Client: The target is a LysR family transcriptional regulator from Vibrio: MERHSLDDLLLFVSVARYQSLTQASERLNVPLATLSRKLKRLETNLNCRLFNRSAHHFALTNDGEKYYQLCEPLLLSLNNVTSRIATERQSLSGTSKYQRQLT

The starting nanobody, numbered sequentially, is: QVQLVESGGGLVQPGGSLRLSCAASGSTSGILSMGWYRQAPGEQRESVASMFSDGVTEYADSVKGRFTISRDNAKNTVALQMNSLKPEDTAVYYCHADTDENGNMVDYWGQGTQVTVSS

Consultant: All structures and binding outcomes here are computed, not measured.

Client: What happens with D100W and N104Y in CDR3?

Consultant: Binder Asp100 touches target Leu21 and hydrogen-bonds to Thr22, while binder Asn104 bonds to target Ala55's backbone and touches His57. The variant is predicted to bind more weakly. Both rings find contacts, but binder Gly103 and Asp107 lose backbone hydrogen bonds, so the added bulk may displace the loop. The starting design remains the reference.

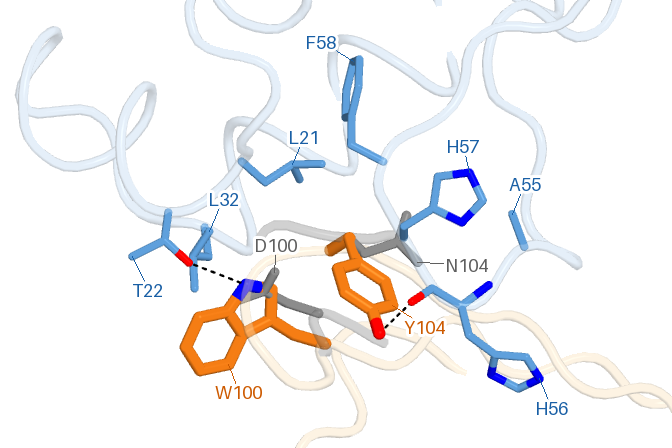
D100W and N104Y near target Leu21, Thr22, Leu32 and Ala55 to Phe58, with old side chains gray, new ones orange and target residues blue. These views use one predicted model apiece and draw its polar contacts as dashes; the text counts only contacts that most of the models share.

Client: And G103Y?

Consultant: This CDR3 glycine uses its backbone to hydrogen-bond with target Leu21 and Thr22. The modelled interface deteriorates. No reliable pose emerges, perhaps because this close approach leaves little room for a ring.

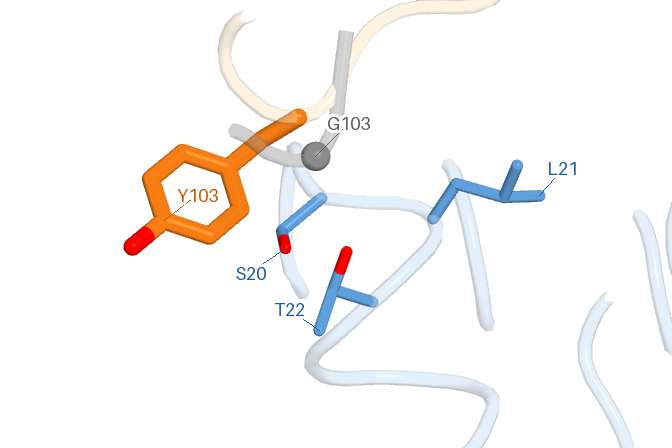
G103Y beside target Ser20, Leu21 and Thr22.

Client: What about F52V in CDR2?

Consultant: Binder Phe52 lies against target Arg37 and Lys40. The variant underperforms in silico. Its placement is uncertain, but valine plausibly cannot cover those long side chains as a ring does.

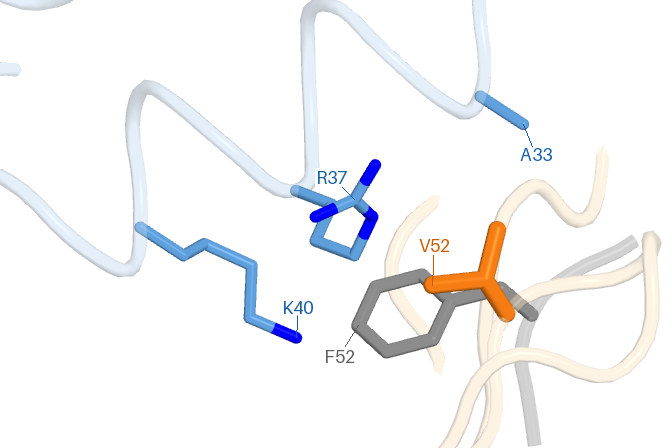
F52V with target Ala33, Arg37 and Lys40.

Client: How do G103Q and D107Q fare together?

Consultant: Binder Gly103 holds target Leu21 and Thr22, and CDR3's Asp107 rests on target Arg53, bonding backbone to backbone. Predicted binding is reduced. Gln103 gains target Ser20 but loses the Thr22 bond, while Gln107 keeps its contacts without the negative charge. Either mutation could be responsible.

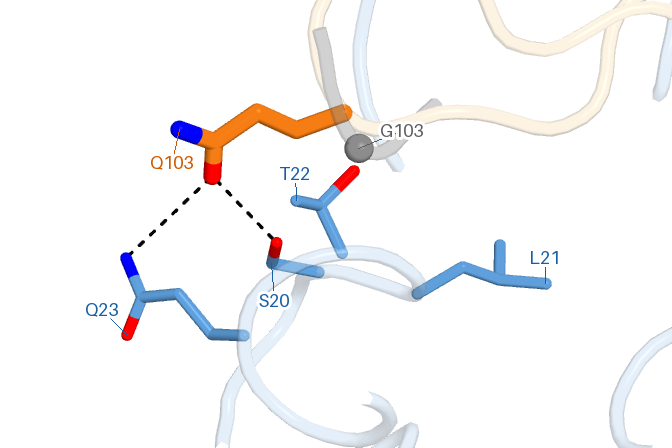
G103Q near target Ser20 to Gln23.

Client: What does V106T do?

Consultant: Val106, in CDR3, only grazes target Arg53 and Ala55. The mutation is predicted to be harmless, though it is not kept. Threonine still brushes Arg53, and its similar shape may suffice despite a few lost contacts nearby.

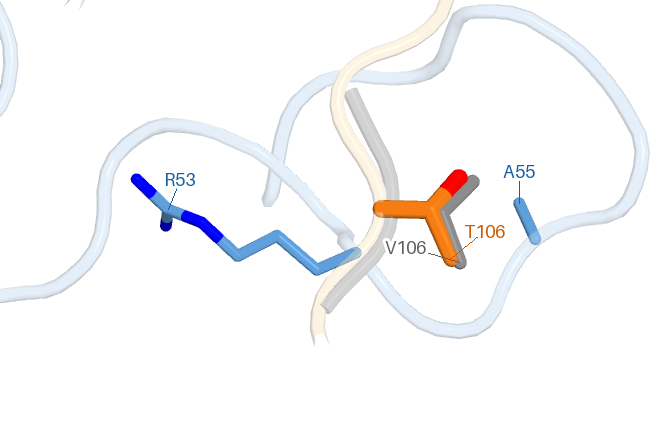
V106T beside target Arg53 and Ala55.

Client: And M105R?

Consultant: Met105, also in CDR3, nestles against target Leu21, Leu39 and Phe51. Arginine is predicted to be harmful. The model cannot settle on a pose, and repulsion from nearby target Lys40 and Arg53 is a likely reason.

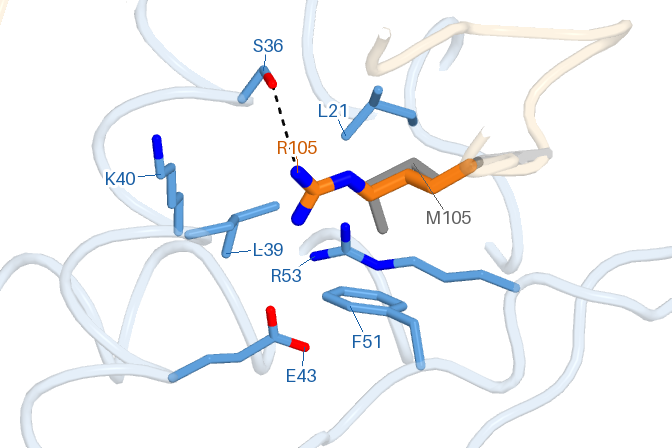
M105R among target Leu21, Ser36, Leu39, Lys40, Glu43, Phe51 and Arg53.

Client: What about D100L?

Consultant: Binder Asp100 contacts target Leu21 and hydrogen-bonds to Thr22. This variant is predicted to bind more tightly and becomes the reference. Leucine gives up that bond but meets target Leu21 and Leu32, a greasy patch that probably suits it better than a charge. Binder Asn104 and Met105 also gain contacts.

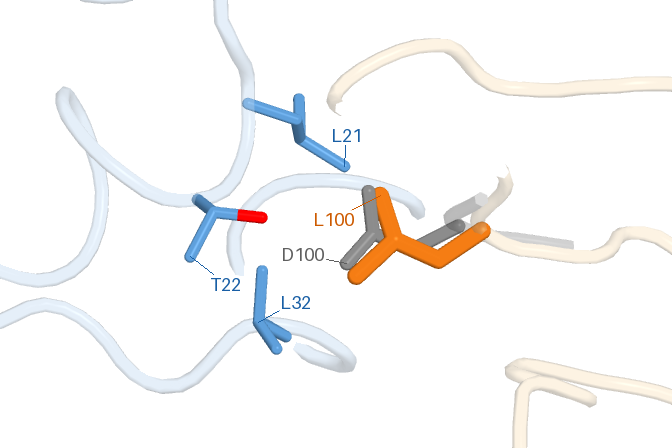
D100L with target Leu21, Thr22 and Leu32.

Client: How about V56I?

Consultant: Val56, in CDR2, leans on target Arg37. Predicted binding is essentially unchanged, so valine stays. Isoleucine makes the same contact, and a new hydrogen bond from binder Ser50 to target Lys40 brings no evident benefit.

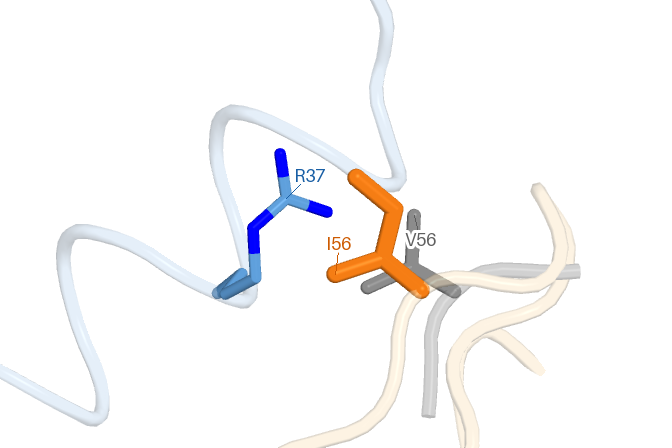
V56I beside target Arg37.

Client: And F52Q with D107Q?

Consultant: In the reference, binder Phe52 touches target Arg37, and binder Asp107 forms salt bridges with target Arg49 and Arg53. The modelled interface deteriorates sharply. There is no dependable pose to inspect. Losing both a ring and a charge could explain it, but their effects cannot be separated.

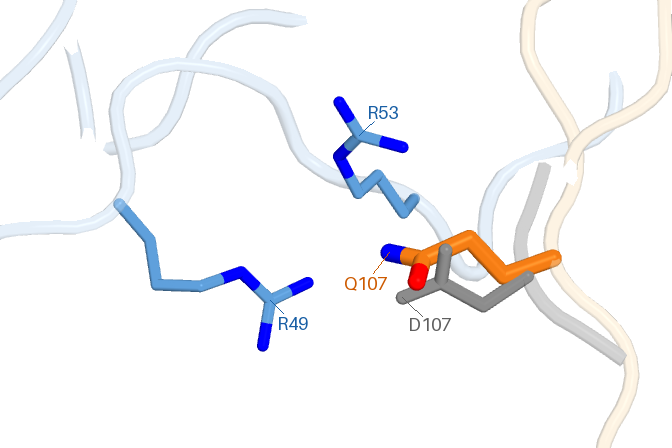
D107Q near target Arg49 and Arg53, with the variant laid onto the reference's pose.

Client: What do V56R and H96Y do?

Consultant: Binder Val56 contacts target Arg37, and CDR3's His96 barely reaches target Lys40. The pair underperforms in silico. Tyr96 now rests on Lys40, but Arg56 puts a positive charge beside Arg37, whose salt bridge shifts from binder Asp54 to Glu58. Repulsion is a plausible cause, though neither mutation is tested alone.

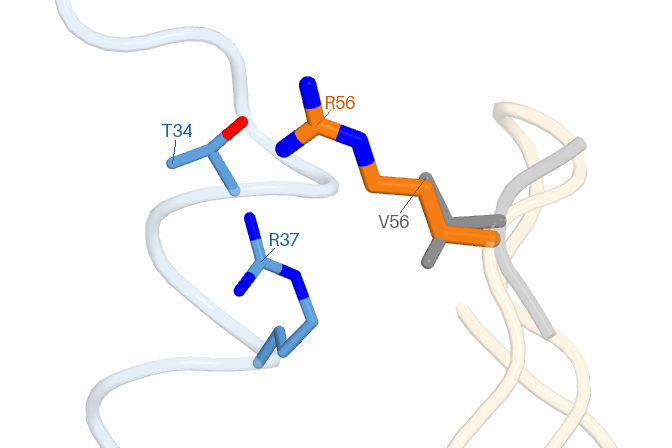
V56R with target Thr34 and Arg37.

Client: What about E58F and D98E?

Consultant: Glu58, in CDR2, touches target Arg37. Asp98, in CDR3, hydrogen-bonds to target Ser36 and pairs with Arg53. Predicted binding stays about level, and neither is kept. Glu98 preserves both interactions, while binder Phe58 finds no lasting partner, suggesting that Glu58's contact matters little.

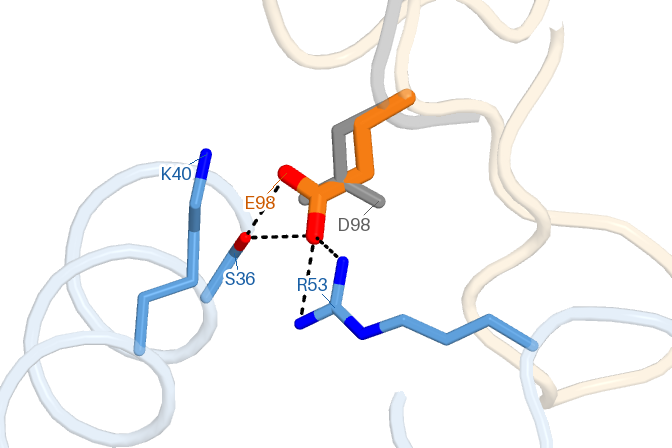
D98E among target Ser36, Lys40 and Arg53.

Client: And L32F in CDR1?

Consultant: The binder's Leu32 sits against target Ser36. The variant is predicted to bind much more weakly. Phenylalanine keeps that contact, while binder Asp107 loses its backbone bond to target Arg53. The ring may nudge CDR3, but the contacts hardly explain so large a drop.

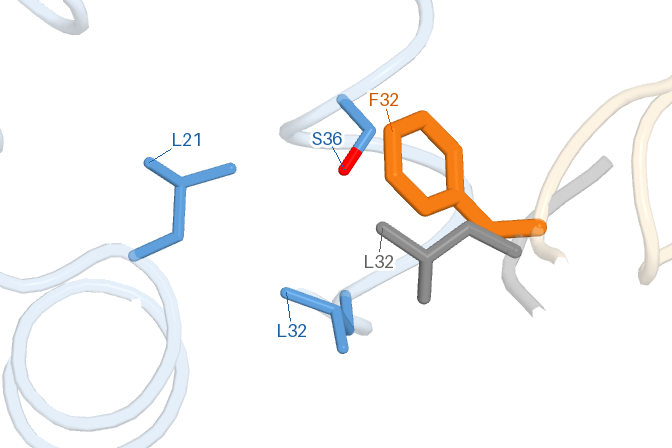
Binder L32F near target Leu21, Leu32 and Ser36.

Client: How does L100F compare?

Consultant: Binder Leu100 touches target Leu21 and Leu32. Predicted binding is reduced. Phenylalanine reaches both, but binder Gly103 loses its backbone bond to Leu21, and binder Asp54 leaves target Ala33. As with the earlier tryptophan, the ring may be too bulky.

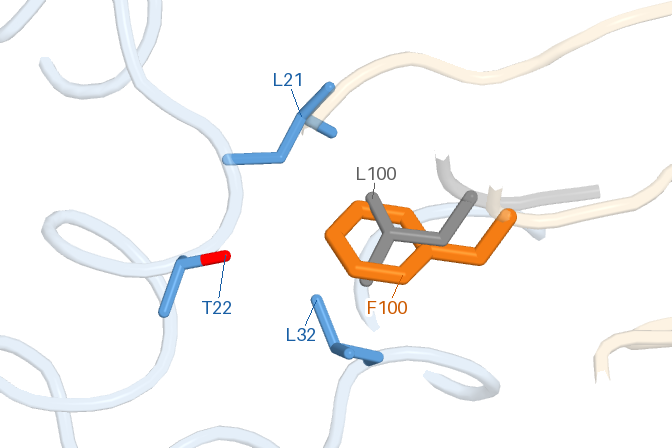
L100F with target Leu21, Thr22 and Leu32.

Client: What about S53T?

Consultant: Ser53, in CDR2, just skims target Ala33. The mutation is neutral in silico and is not carried forward. Threonine makes equally faint contact, so its extra methyl probably has little to do.

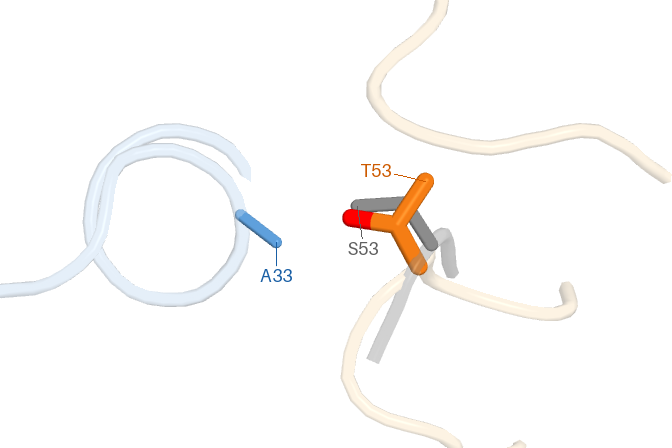
S53T beside target Ala33.

Client: And M105E?

Consultant: Binder Met105 now contacts target Leu21, Ser36, Leu39, Phe51 and Arg53. The modelled interface improves, making this the reference. Glutamate gives up Leu39 and Phe51 but hydrogen-bonds to Ser36 and forms salt bridges with target Lys40 and Arg53. Together with the arginine result, this suggests that the site favors negative charge.

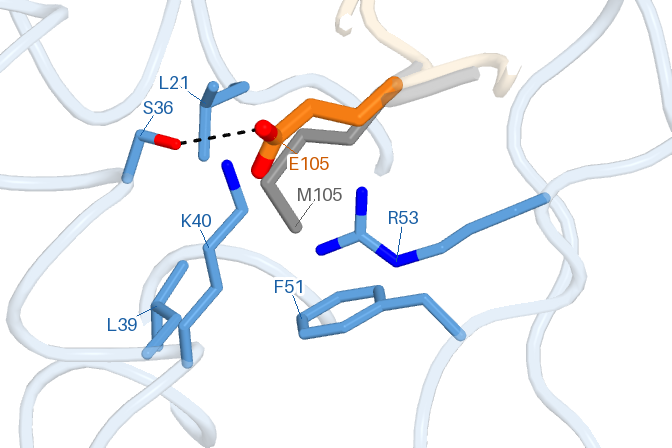
M105E among target Leu21, Ser36, Leu39, Lys40, Phe51 and Arg53.

Client: What does V106I do?

Consultant: In this reference, binder Val106 touches target His56. Isoleucine is predicted to be harmful. It lies against target Arg53 and Ala55 instead, and binder Glu105 loses its salt bridge to target Lys40. Unlike the valine-sized threonine, it may push its neighbor out of position.

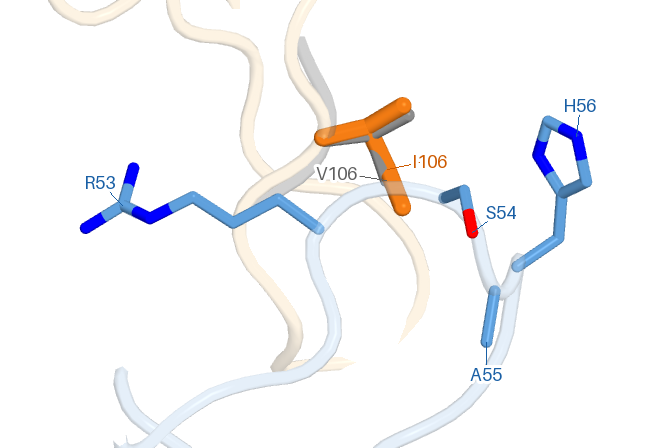
V106I near target Arg53 to His56.

Client: And T57A with D107E?

Consultant: Thr57, in CDR2, has no stable target contact. Binder Asp107 holds target Arg53 through packing, a backbone bond and a salt bridge. The variant outperforms the reference in silico and replaces it. Glu107 still holds Arg53, but its salt bridge goes to target Arg49, perhaps helped by the longer reach. Binder Phe52 and Asp98 gain packing with target Lys40, while binder Leu100 leaves the target's leucines. Ala57 makes no steady contact, yet its contribution cannot be excluded.

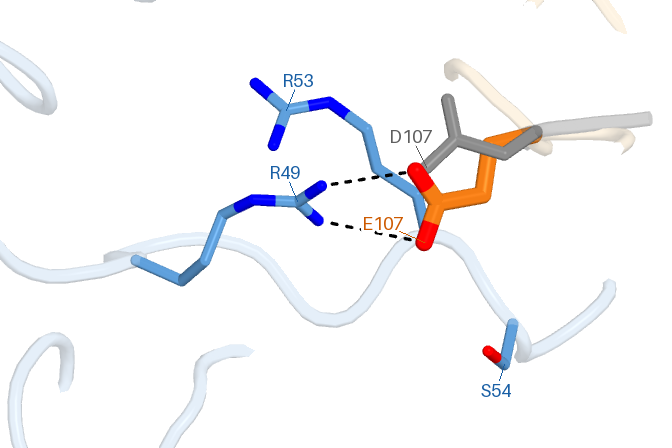
D107E with target Arg49, Arg53 and Ser54.

Client: Which design is best overall?

Consultant: That last variant, carrying T57A, D100L, M105E and D107E. It has a confidently modelled interface and is predicted to bind far more tightly than the starting design: QVQLVESGGGLVQPGGSLRLSCAASGSTSGILSMGWYRQAPGEQRESVASMFSDGVAEYADSVKGRFTISRDNAKNTVALQMNSLKPEDTAVYYCHADTLENGNEVEYWGQGTQVTVSS

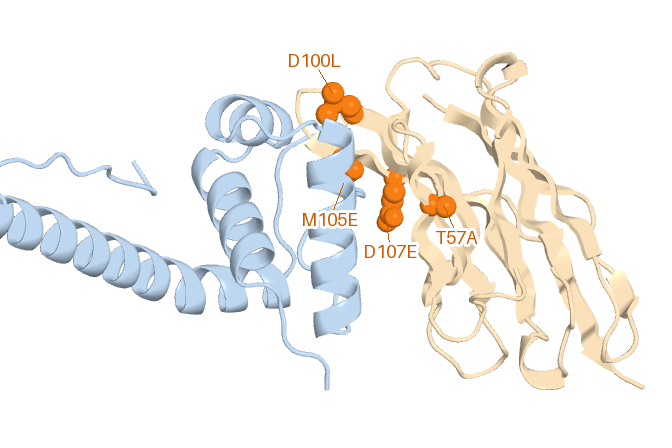
The whole final complex, with the target pale blue, the binder pale orange and side chains that differ from the start as orange spheres.

Client: So what does this target want from a binder?

Consultant: The predictions favor acidic side chains facing its positive charges. Binder Asp54 pairs with target Arg37, binder Asp98 and Glu105 with target Lys40 and Arg53, and binder Glu107 with target Arg49. Glutamate also appears acceptable at binder position 98.

They also favor a well-fitted shape: the binder's Phe52 ring across target Ser36, Arg37 and Lys40, valine or isoleucine at binder position 56, and Gly103 bringing the binder's backbone against target Leu21 and Thr22. Leucine fares best at binder position 100, although it finally rests on Thr22, so its advantage may not depend on the greasy patch.

In the binder, the predictions argue against shrinking Phe52, placing rings at 32, 100 or 103, enlarging Val106 or putting a positive charge at 105. With less certainty, since they appear only in paired mutations, they also disfavor arginine at 56 and removing the charge at 107.